# Shaping an antibody against a bacterial acylphosphatase

The target is a bacterial acylphosphatase, a small enzyme that hydrolyses acyl phosphates. The site spans a helix rich in charged residues, the neighbouring strands and a connecting loop.

Target sequence: MMQTLQINVKGKVQGVTYRETTRRKAVTLGLTGTVENLNNGDVLIIATGEQDILEGFVRWCHKGPQLASVSDVSFTEIPIRQFTGFSIKK

Starting antibody Fv: VH: EVQLQESGPSLVKPSQTLSLTCSVTGDSIGQRLYSWIRKFPGNKLEYMGYIFLFIATDYHPSLKSRISITRDTSKNQYYLQLNSVTTEDTATYYCARETNIYWGQGTSVTVSS VL: DIVLTQSPATLSVTPGDSVSLSCRASQSTDKDLHWYQQKSHESPRLLIKYANERVSGIPSRFSGSGSGTDFTLSINSVETEDFGMYFCQQVGPKPSTFGGGTKLEIK

Computed backbone of the complex, before any changes:
Amino acid sequence: MMQTLQINVKGKVQGVTYRETTRRKAVTLGLTGTVENLNNGDVLIIATGEQDILEGFVRWCHKGPQLASVSDVSFTEIPIRQFTGFSIKK
Amino acid sequence: EVQLQESGPSLVKPSQTLSLTCSVTGDSIGQRLYSWIRKFPGNKLEYMGYIFLFIATDYHPSLKSRISITRDTSKNQYYLQLNSVTTEDTATYYCARETNIYWGQGTSVTVSS
Amino acid sequence: DIVLTQSPATLSVTPGDSVSLSCRASQSTDKDLHWYQQKSHESPRLLIKYANERVSGIPSRFSGSGSGTDFTLSINSVETEDFGMYFCQQVGPKPSTFGGGTKLEIK
């Protein structure tokens, strides 16, 4: 069952390789979508994939890369979207 | 401001089903990972499982055949159902939000005839 | 399933002592290891997440270290409020499991 999640990550998550590490993790898992820094300091992820793979990915988002300090992860199911790969926006 | 509160019976008879509710305010349960954890007499903790969207997972191996974790996003509640309880299920039951910074106060459940 | 062995089971100390609590995993859990404190009649309190990341609001006398199978919670200069139970939890491979706990008590 393919789904698309919008995932918002708060904390010390910009300038700590979060976007690049997320892209690599998502590609390894076979997920497609995007990751970007928001002006408010958050990281926004849109990820499409199988529900059980997305579950593991959301768990990883709470950890992040070694330099990150994640304080909150929230997610919302959104209408399914198709992507060609997983890319960093901006 | 996120608050979690467990509710349910304090006494359940052996072989019955234990049903508990976690009521959440200050947060939408459909947007986070929520779990059940219990503490036995003797200060031992057991992670019972969590729920992601509609997938309940990470169940403790001893519970797999008789546990169910479900949710109702319209009520902002999630639930624990534990079938065929025995006196060994006597414990304080906690609900929590991942990464377990927010906990309910716990509800004490005794299984006794 | 990953078994977590905490040692010692009980640690008796005088306030002001510095202590180390051990958690050993039966298989590698990378850095996916949390530490909790639980005092009598209270809910557990998350101290350290992902082996070494102190949670906001936790005193700096608490620190965590380790990766793989061997993890340590250190308390530098124990205060009277620190007595209670300490648990480790692995959150890597499913299912998630807790250690058996270490009781920190006054000597």

Nothing here is measured in an assay: a model predicts every structure and every effect on binding. Each round alters the working design, the best one so far, and is compared with it. Residues marked heavy or light are the antibody's, the rest are the target's, and numbering is sequential along each chain.

## The heavy-chain loops

Round 1. Heavy Gly30 only grazes target Phe75. What does heavy Gly30Ser do?

Result: Predicted affinity holds steady, and glycine stays. Serine makes equally little contact.

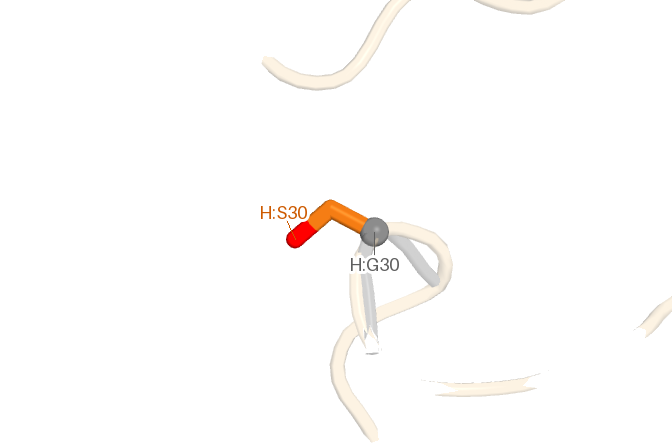
Heavy Gly30Ser, with the old residue gray and the new one orange; target residues, blue in close-ups, are too distant to appear here. Here and below, any dashes link polar atoms that lie close in one sampled model; a bond that most other predictions lack is treated as absent in the text.

Round 2. Heavy Phe52 nestles among target Leu5, Gln51, Leu54, Glu55, Val58 and Phe75. How does heavy Phe52Tyr fare?

Result: It ranks about the same and is set aside. Tyrosine keeps the packing against Leu5, Glu55 and Phe75, so the shared ring probably supplies what matters.

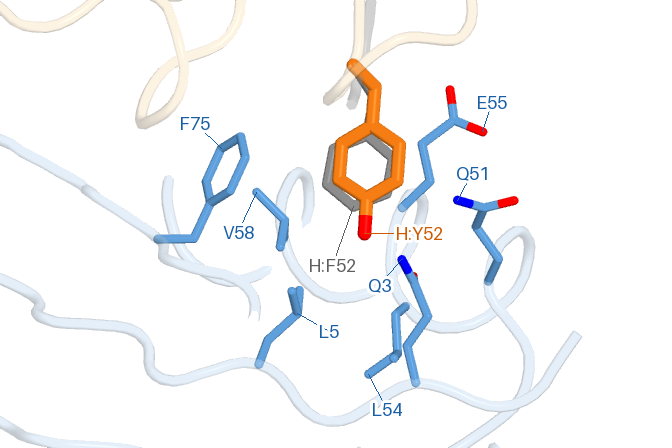
Heavy Phe52Tyr among target Leu5, Leu54, Glu55, Val58 and Phe75.

Round 3. Heavy Glu98 scarcely reaches target His62. What follows from heavy Glu98Trp?

Result: Predicted affinity rises, and the substitution enters the working design. Tryptophan lies against Arg59 and His62, and its broad ring plausibly covers surface that glutamate leaves open. Nearby, Arg59 gains a salt bridge to heavy Asp58 and trades packing for a hydrogen bond with heavy Tyr50, while light Glu53 loses its hydrogen bond to Ser69.

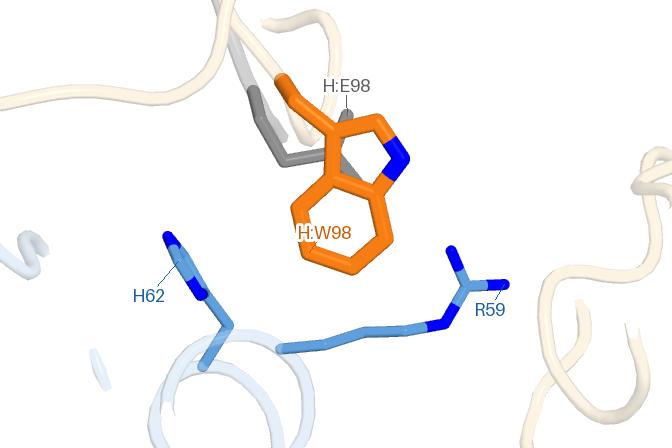
Heavy Glu98Trp beside target Arg59 and His62.

## CDR-H1 and the target strand

Round 4. Heavy Gln31 rests on target Phe75, pairs with its backbone and hydrogen-bonds to Thr76. Does heavy Gln31Arg matter?

Result: Predicted binding hardly moves, so glutamine remains. Arginine keeps only the backbone hydrogen bond, which suggests that glutamine's other contacts contribute little.

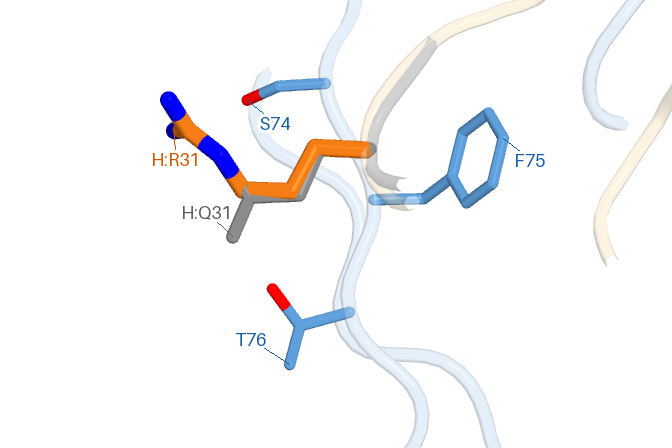
Heavy Gln31Arg alongside target Ser74, Phe75 and Thr76.

Round 5. Heavy Gly30 still just brushes target Phe75. What does heavy Gly30Ser do with heavy Trp98 present?

Result: The ranking is again level, and the working design stands. Serine stays at the fringe of the interface.

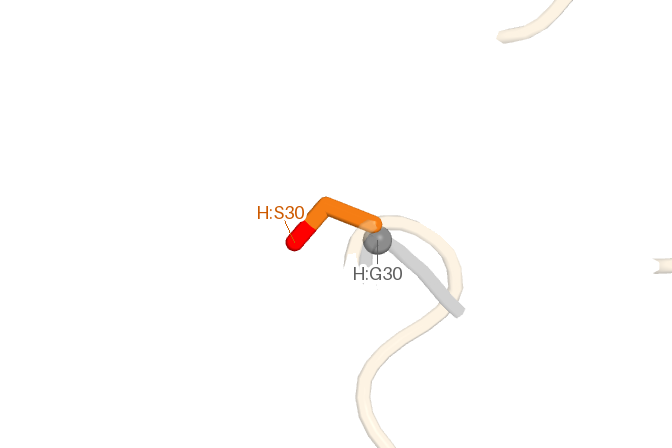
Heavy Gly30Ser, with no target residue near enough to draw.

Round 6. Beyond heavy Gly30 and Gln31, near target Phe75, heavy Arg32 forms a salt bridge with Asp72, bonds to the Val73 backbone and leans on Ser74. Heavy Leu33 contacts His62 and Phe75. What if heavy Gly30Ser, Gln31Arg, Arg32His and Leu33Ile come together?

Result: The set is predicted to boost binding, and all four carry forward. Heavy Arg31 keeps the backbone pairing and hydrogen-bonds to Ser74 and Thr76. Heavy His32 replaces the Asp72 salt bridge with a hydrogen bond and retains the other contacts, while heavy Ile33 touches Phe75 alone. The first two substitutions are neutral singly, so the gain may come from the other two or from the loop's combined fit.

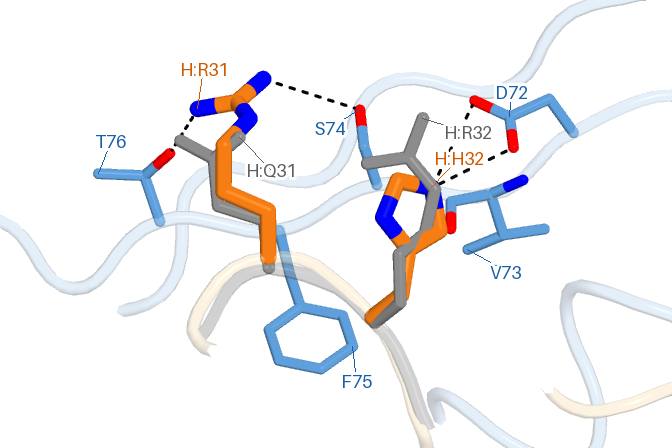
Heavy Arg32His and Gln31Arg along target Asp72 through Thr76.

## The helix face and its surroundings

Round 7. Heavy Ser30 skims target Phe75, light Asp30 forms a salt bridge with Lys63, and light Ser96 and the light Gly92 backbone hydrogen-bond to Arg59. What comes of heavy Ser30Leu with light Asp30Ser, Gly92Asp and Ser96Thr?

Result: Expected affinity is about unchanged, and none is kept. Light Asp92 gains a salt bridge to Arg59, but light Ser30 and Thr96 make no lasting contact. Gains and losses may cancel.

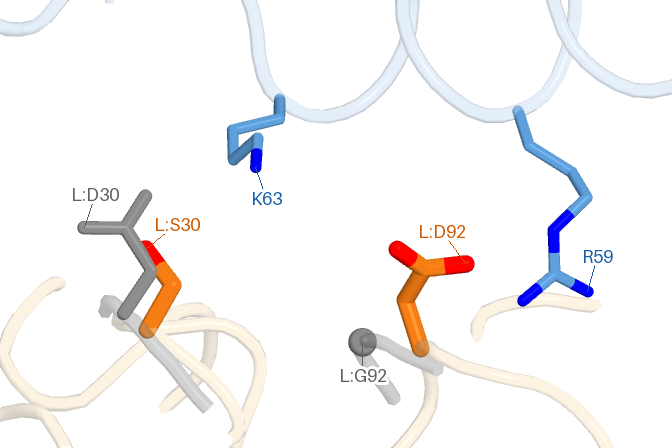
Light Gly92Asp and Asp30Ser with target Arg59 and Lys63.

Round 8. Heavy Phe52 now sits against target Leu5, Leu54, Glu55, Val58 and Phe75. How does heavy Phe52Met compare?

Result: The two rank alike, and phenylalanine stays. Methionine loses Leu5 and Leu54 but reaches Glu55, Val58 and Phe75, so a flexible hydrophobic side chain can apparently stand in for the ring.

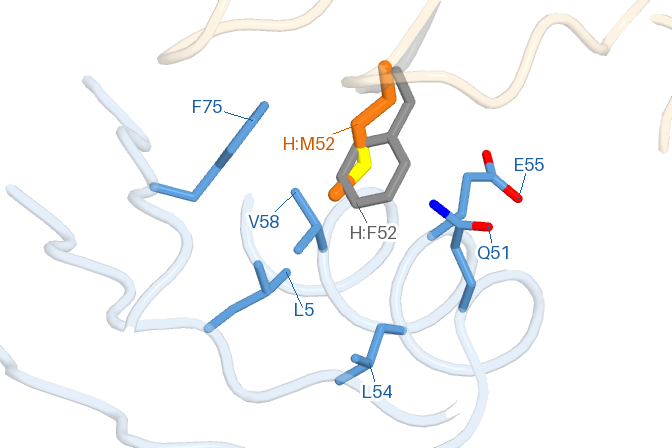
Heavy Phe52Met among target Leu5, Leu54, Glu55, Val58 and Phe75.

Round 9. Heavy Arg31 bonds to the target strand, heavy Phe52 covers the patch around Val58, heavy Leu53 contacts Phe75 and Glu77, and heavy Asp58 pairs with Arg59. What do heavy Arg31Ile, Phe52Leu, Leu53Lys and Asp58Gln do together?

Result: They are expected to reduce affinity and are dropped. Heavy Lys53 gains a salt bridge to Glu77, but those from heavy Asp58 to Arg59 and light Lys94 to Glu55 disappear. Heavy Ile31 cannot make side-chain hydrogen bonds, and heavy Leu52 misses Leu5 and Leu54. The losses probably outweigh the new charge pair, though no single substitution can be blamed.

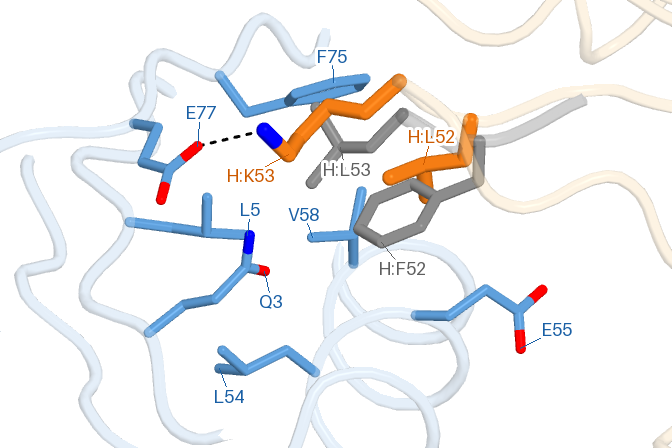
Heavy Phe52Leu and Leu53Lys with target Leu5, Glu55, Val58, Phe75 and Glu77.

Round 10. Heavy Phe54 makes glancing contact with target Gln51. What is the effect of heavy Phe54Lys?

Result: Predicted affinity stays level, and lysine is not adopted. It finds no stable partner, suggesting that this position contributes little in the working design.

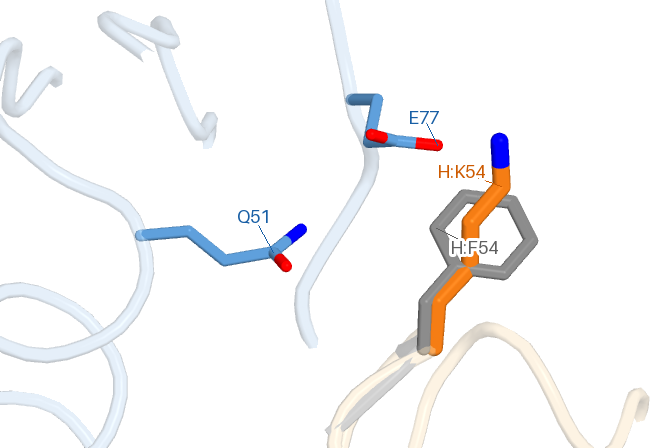
Heavy Phe54Lys near target Gln51 and Glu77.

Round 11. Light Gly92 hydrogen-bonds to target Arg59 through its backbone. What about light Gly92Asn?

Result: The variant ranks about equally, so glycine remains. Asparagine only grazes Arg59, and light Ser96 also loses its bond there, so these hydrogen bonds seem dispensable.

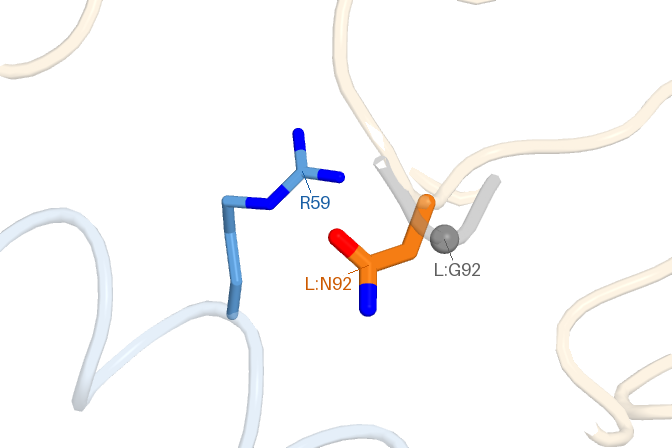
Light Gly92Asn beside target Arg59.

Round 12. Heavy Tyr50 hydrogen-bonds to target Glu55 and Arg59, and light Tyr50 lies against His62 and Lys63. Heavy Ser30 and Thr57 merely brush Phe75 and Glu55, respectively. How do heavy Ser30Pro, Tyr50Ala and Thr57Ser fare with light Tyr50Thr?

Result: Predicted affinity falls, and the working design stands. Heavy Ala50 loses the tyrosine's hydrogen bonds, light Thr50 misses His62, and light Asp30 loses its salt bridge to Lys63. Heavy Ser57 does gain a bond to Glu55. Shrinking both tyrosines is a likely cost, although neither change is tested alone.

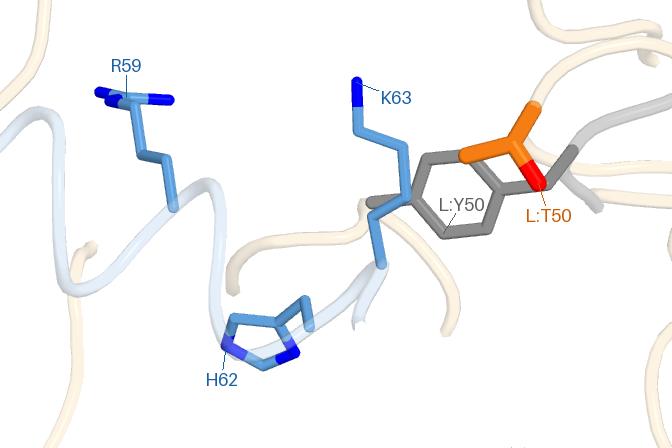
Light Tyr50Thr with target Arg59, His62 and Lys63.

## The patch between helix and strands

Round 13. Heavy Phe52 still contacts target Leu5, Leu54, Glu55, Val58 and Phe75. How does heavy Phe52Tyr behave in the current working design?

Result: Once more, predicted binding is much the same, and tyrosine is left out. It packs against Glu55, Val58 and Phe75, and its hydroxyl appears to add nothing. The salt bridge from heavy Asp58 to Arg59 lapses without evident cost.

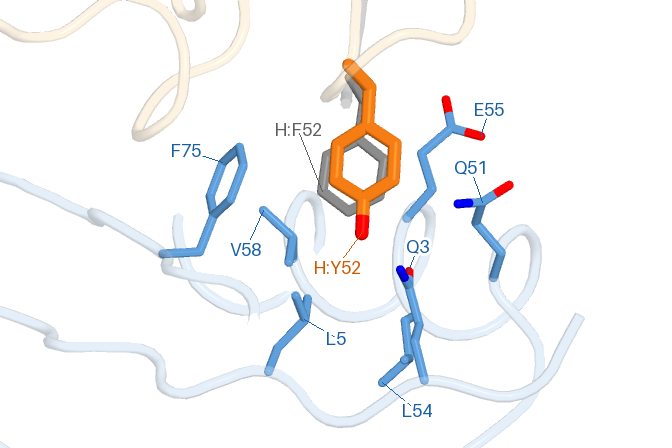
Heavy Phe52Tyr with target Leu5, Leu54, Glu55, Val58 and Phe75.

Round 14. With heavy Phe52 on that same patch, what does heavy Phe52Asn do?

Result: It is predicted to impair binding severely and is discarded. Asparagine hydrogen-bonds to Glu55 but gives up the ring's packing. Heavy Phe54 picks up contacts with Gln3, Leu5 and Gln51, while heavy Ile55 loses Gln51 and Asp52. Since tyrosine and methionine are tolerated, the likely requirement is nonpolar bulk, which a short polar amide cannot supply.

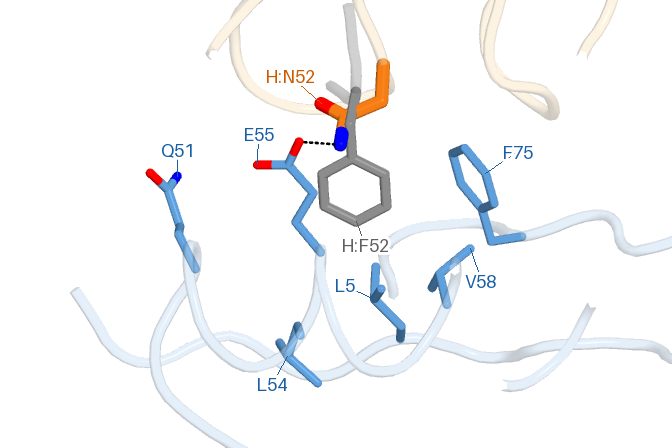
Heavy Phe52Asn among target Leu5, Leu54, Glu55, Val58 and Phe75.

## The charged and polar rim

Round 15. Heavy Leu53 contacts target Phe75 and Glu77, and light Tyr50 contacts His62 and Lys63. Heavy Asp58 and light Asp30 form salt bridges with Arg59 and Lys63, respectively. What follows from heavy Leu53Glu and Asp58Ala with light Asp30Thr and Tyr50Lys?

Result: The variant ranks far lower and is not kept. Its placement on the target is too uncertain for contacts to explain why. Charge is a plausible cause: the set removes acidic partners of Arg59 and Lys63 and would put glutamate near Glu77 and lysine near Lys63.

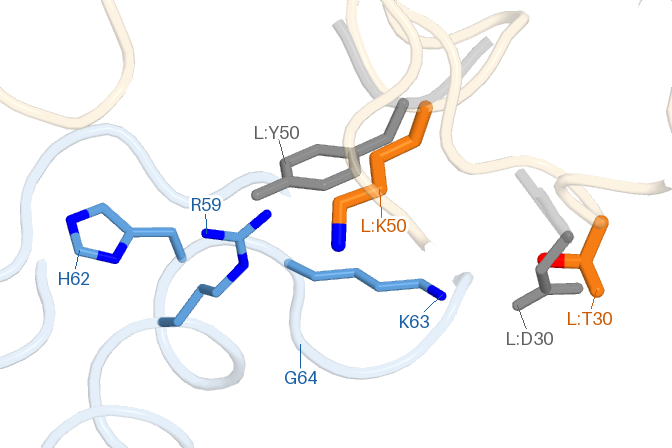
Light Tyr50Lys and Asp30Thr, overlaid on the working design's pose, near target Arg59, His62 and Lys63.

Round 16. Light Lys94 forms a salt bridge with target Glu55 while lying against the like-charged Arg59. Does light Lys94Arg make a difference?

Result: Little changes in predicted affinity, and lysine stays. Arginine reproduces both the attraction and the close like charge, probably leaving the balance intact.

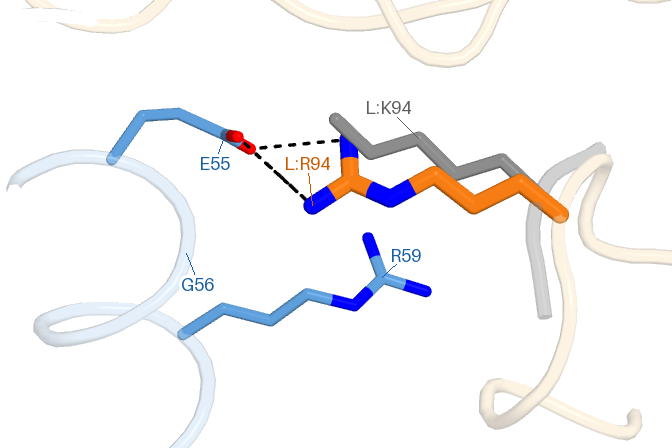
Light Lys94Arg beside target Glu55 and Arg59.

Round 17. Light Glu53 sits just within reach of target Ala68, Ser69 and Val70. What does light Glu53Tyr bring?

Result: It ranks on a par with the working design and is not carried forward. Tyrosine hydrogen-bonds to the backbones of Gln66 and Ala68, but such peripheral bonds may merely replace bonds to water.

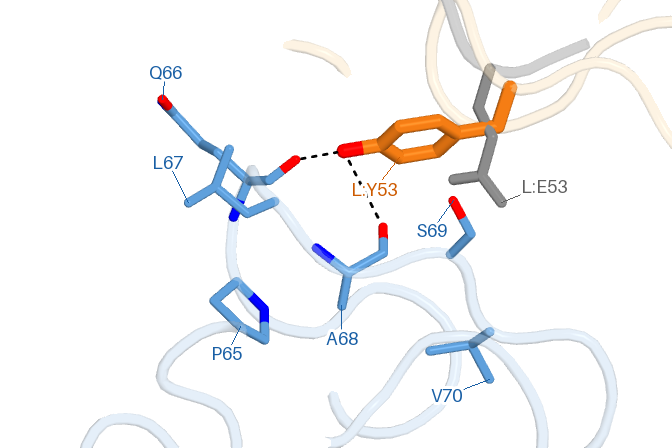
Light Glu53Tyr along target Pro65 through Val70.

## The whole interface

The best design is the one from round 6, which ranks far higher than the start and has a confidently predicted interface. It carries heavy Gly30Ser, Gln31Arg, Arg32His, Leu33Ile and Glu98Trp, with the light chain unchanged.

Final sequence: VH: EVQLQESGPSLVKPSQTLSLTCSVTGDSISRHIYSWIRKFPGNKLEYMGYIFLFIATDYHPSLKSRISITRDTSKNQYYLQLNSVTTEDTATYYCARWTNIYWGQGTSVTVSS VL: DIVLTQSPATLSVTPGDSVSLSCRASQSTDKDLHWYQQKSHESPRLLIKYANERVSGIPSRFSGSGSGTDFTLSINSVETEDFGMYFCQQVGPKPSTFGGGTKLEIK

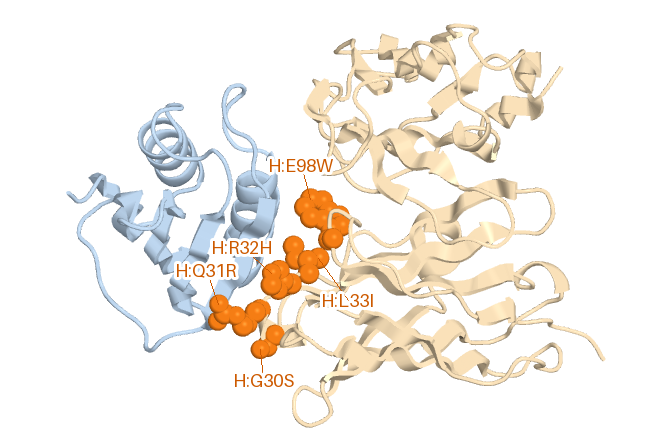
The final complex, with the target pale blue, the antibody pale orange and side chains that differ from the start as orange spheres.

The predictions favor a large, mostly nonpolar side chain at heavy 52, over target Val58 and Phe75. Phenylalanine, tyrosine and methionine all serve, whereas asparagine is one to avoid. On the helix they favor tryptophan at heavy 98, against Arg59 and His62, the only substitution predicted to improve binding on its own. Along the strand they favor backbone pairing with Phe75 and the combination of heavy Ser30, Arg31, His32 and Ile33.

Evidence from grouped substitutions is less direct, but supports keeping heavy Tyr50 and light Tyr50 on the helix, leucine at heavy 53, and acidic residues facing Arg59 and Lys63. An individual salt bridge can be spared, but shrinking both tyrosines, or removing several charge partners while adding like charges, is best avoided. The substitutions tried singly at heavy 30 and 54 and light 53, 92 and 94 offer no predicted gain, even where they add hydrogen bonds.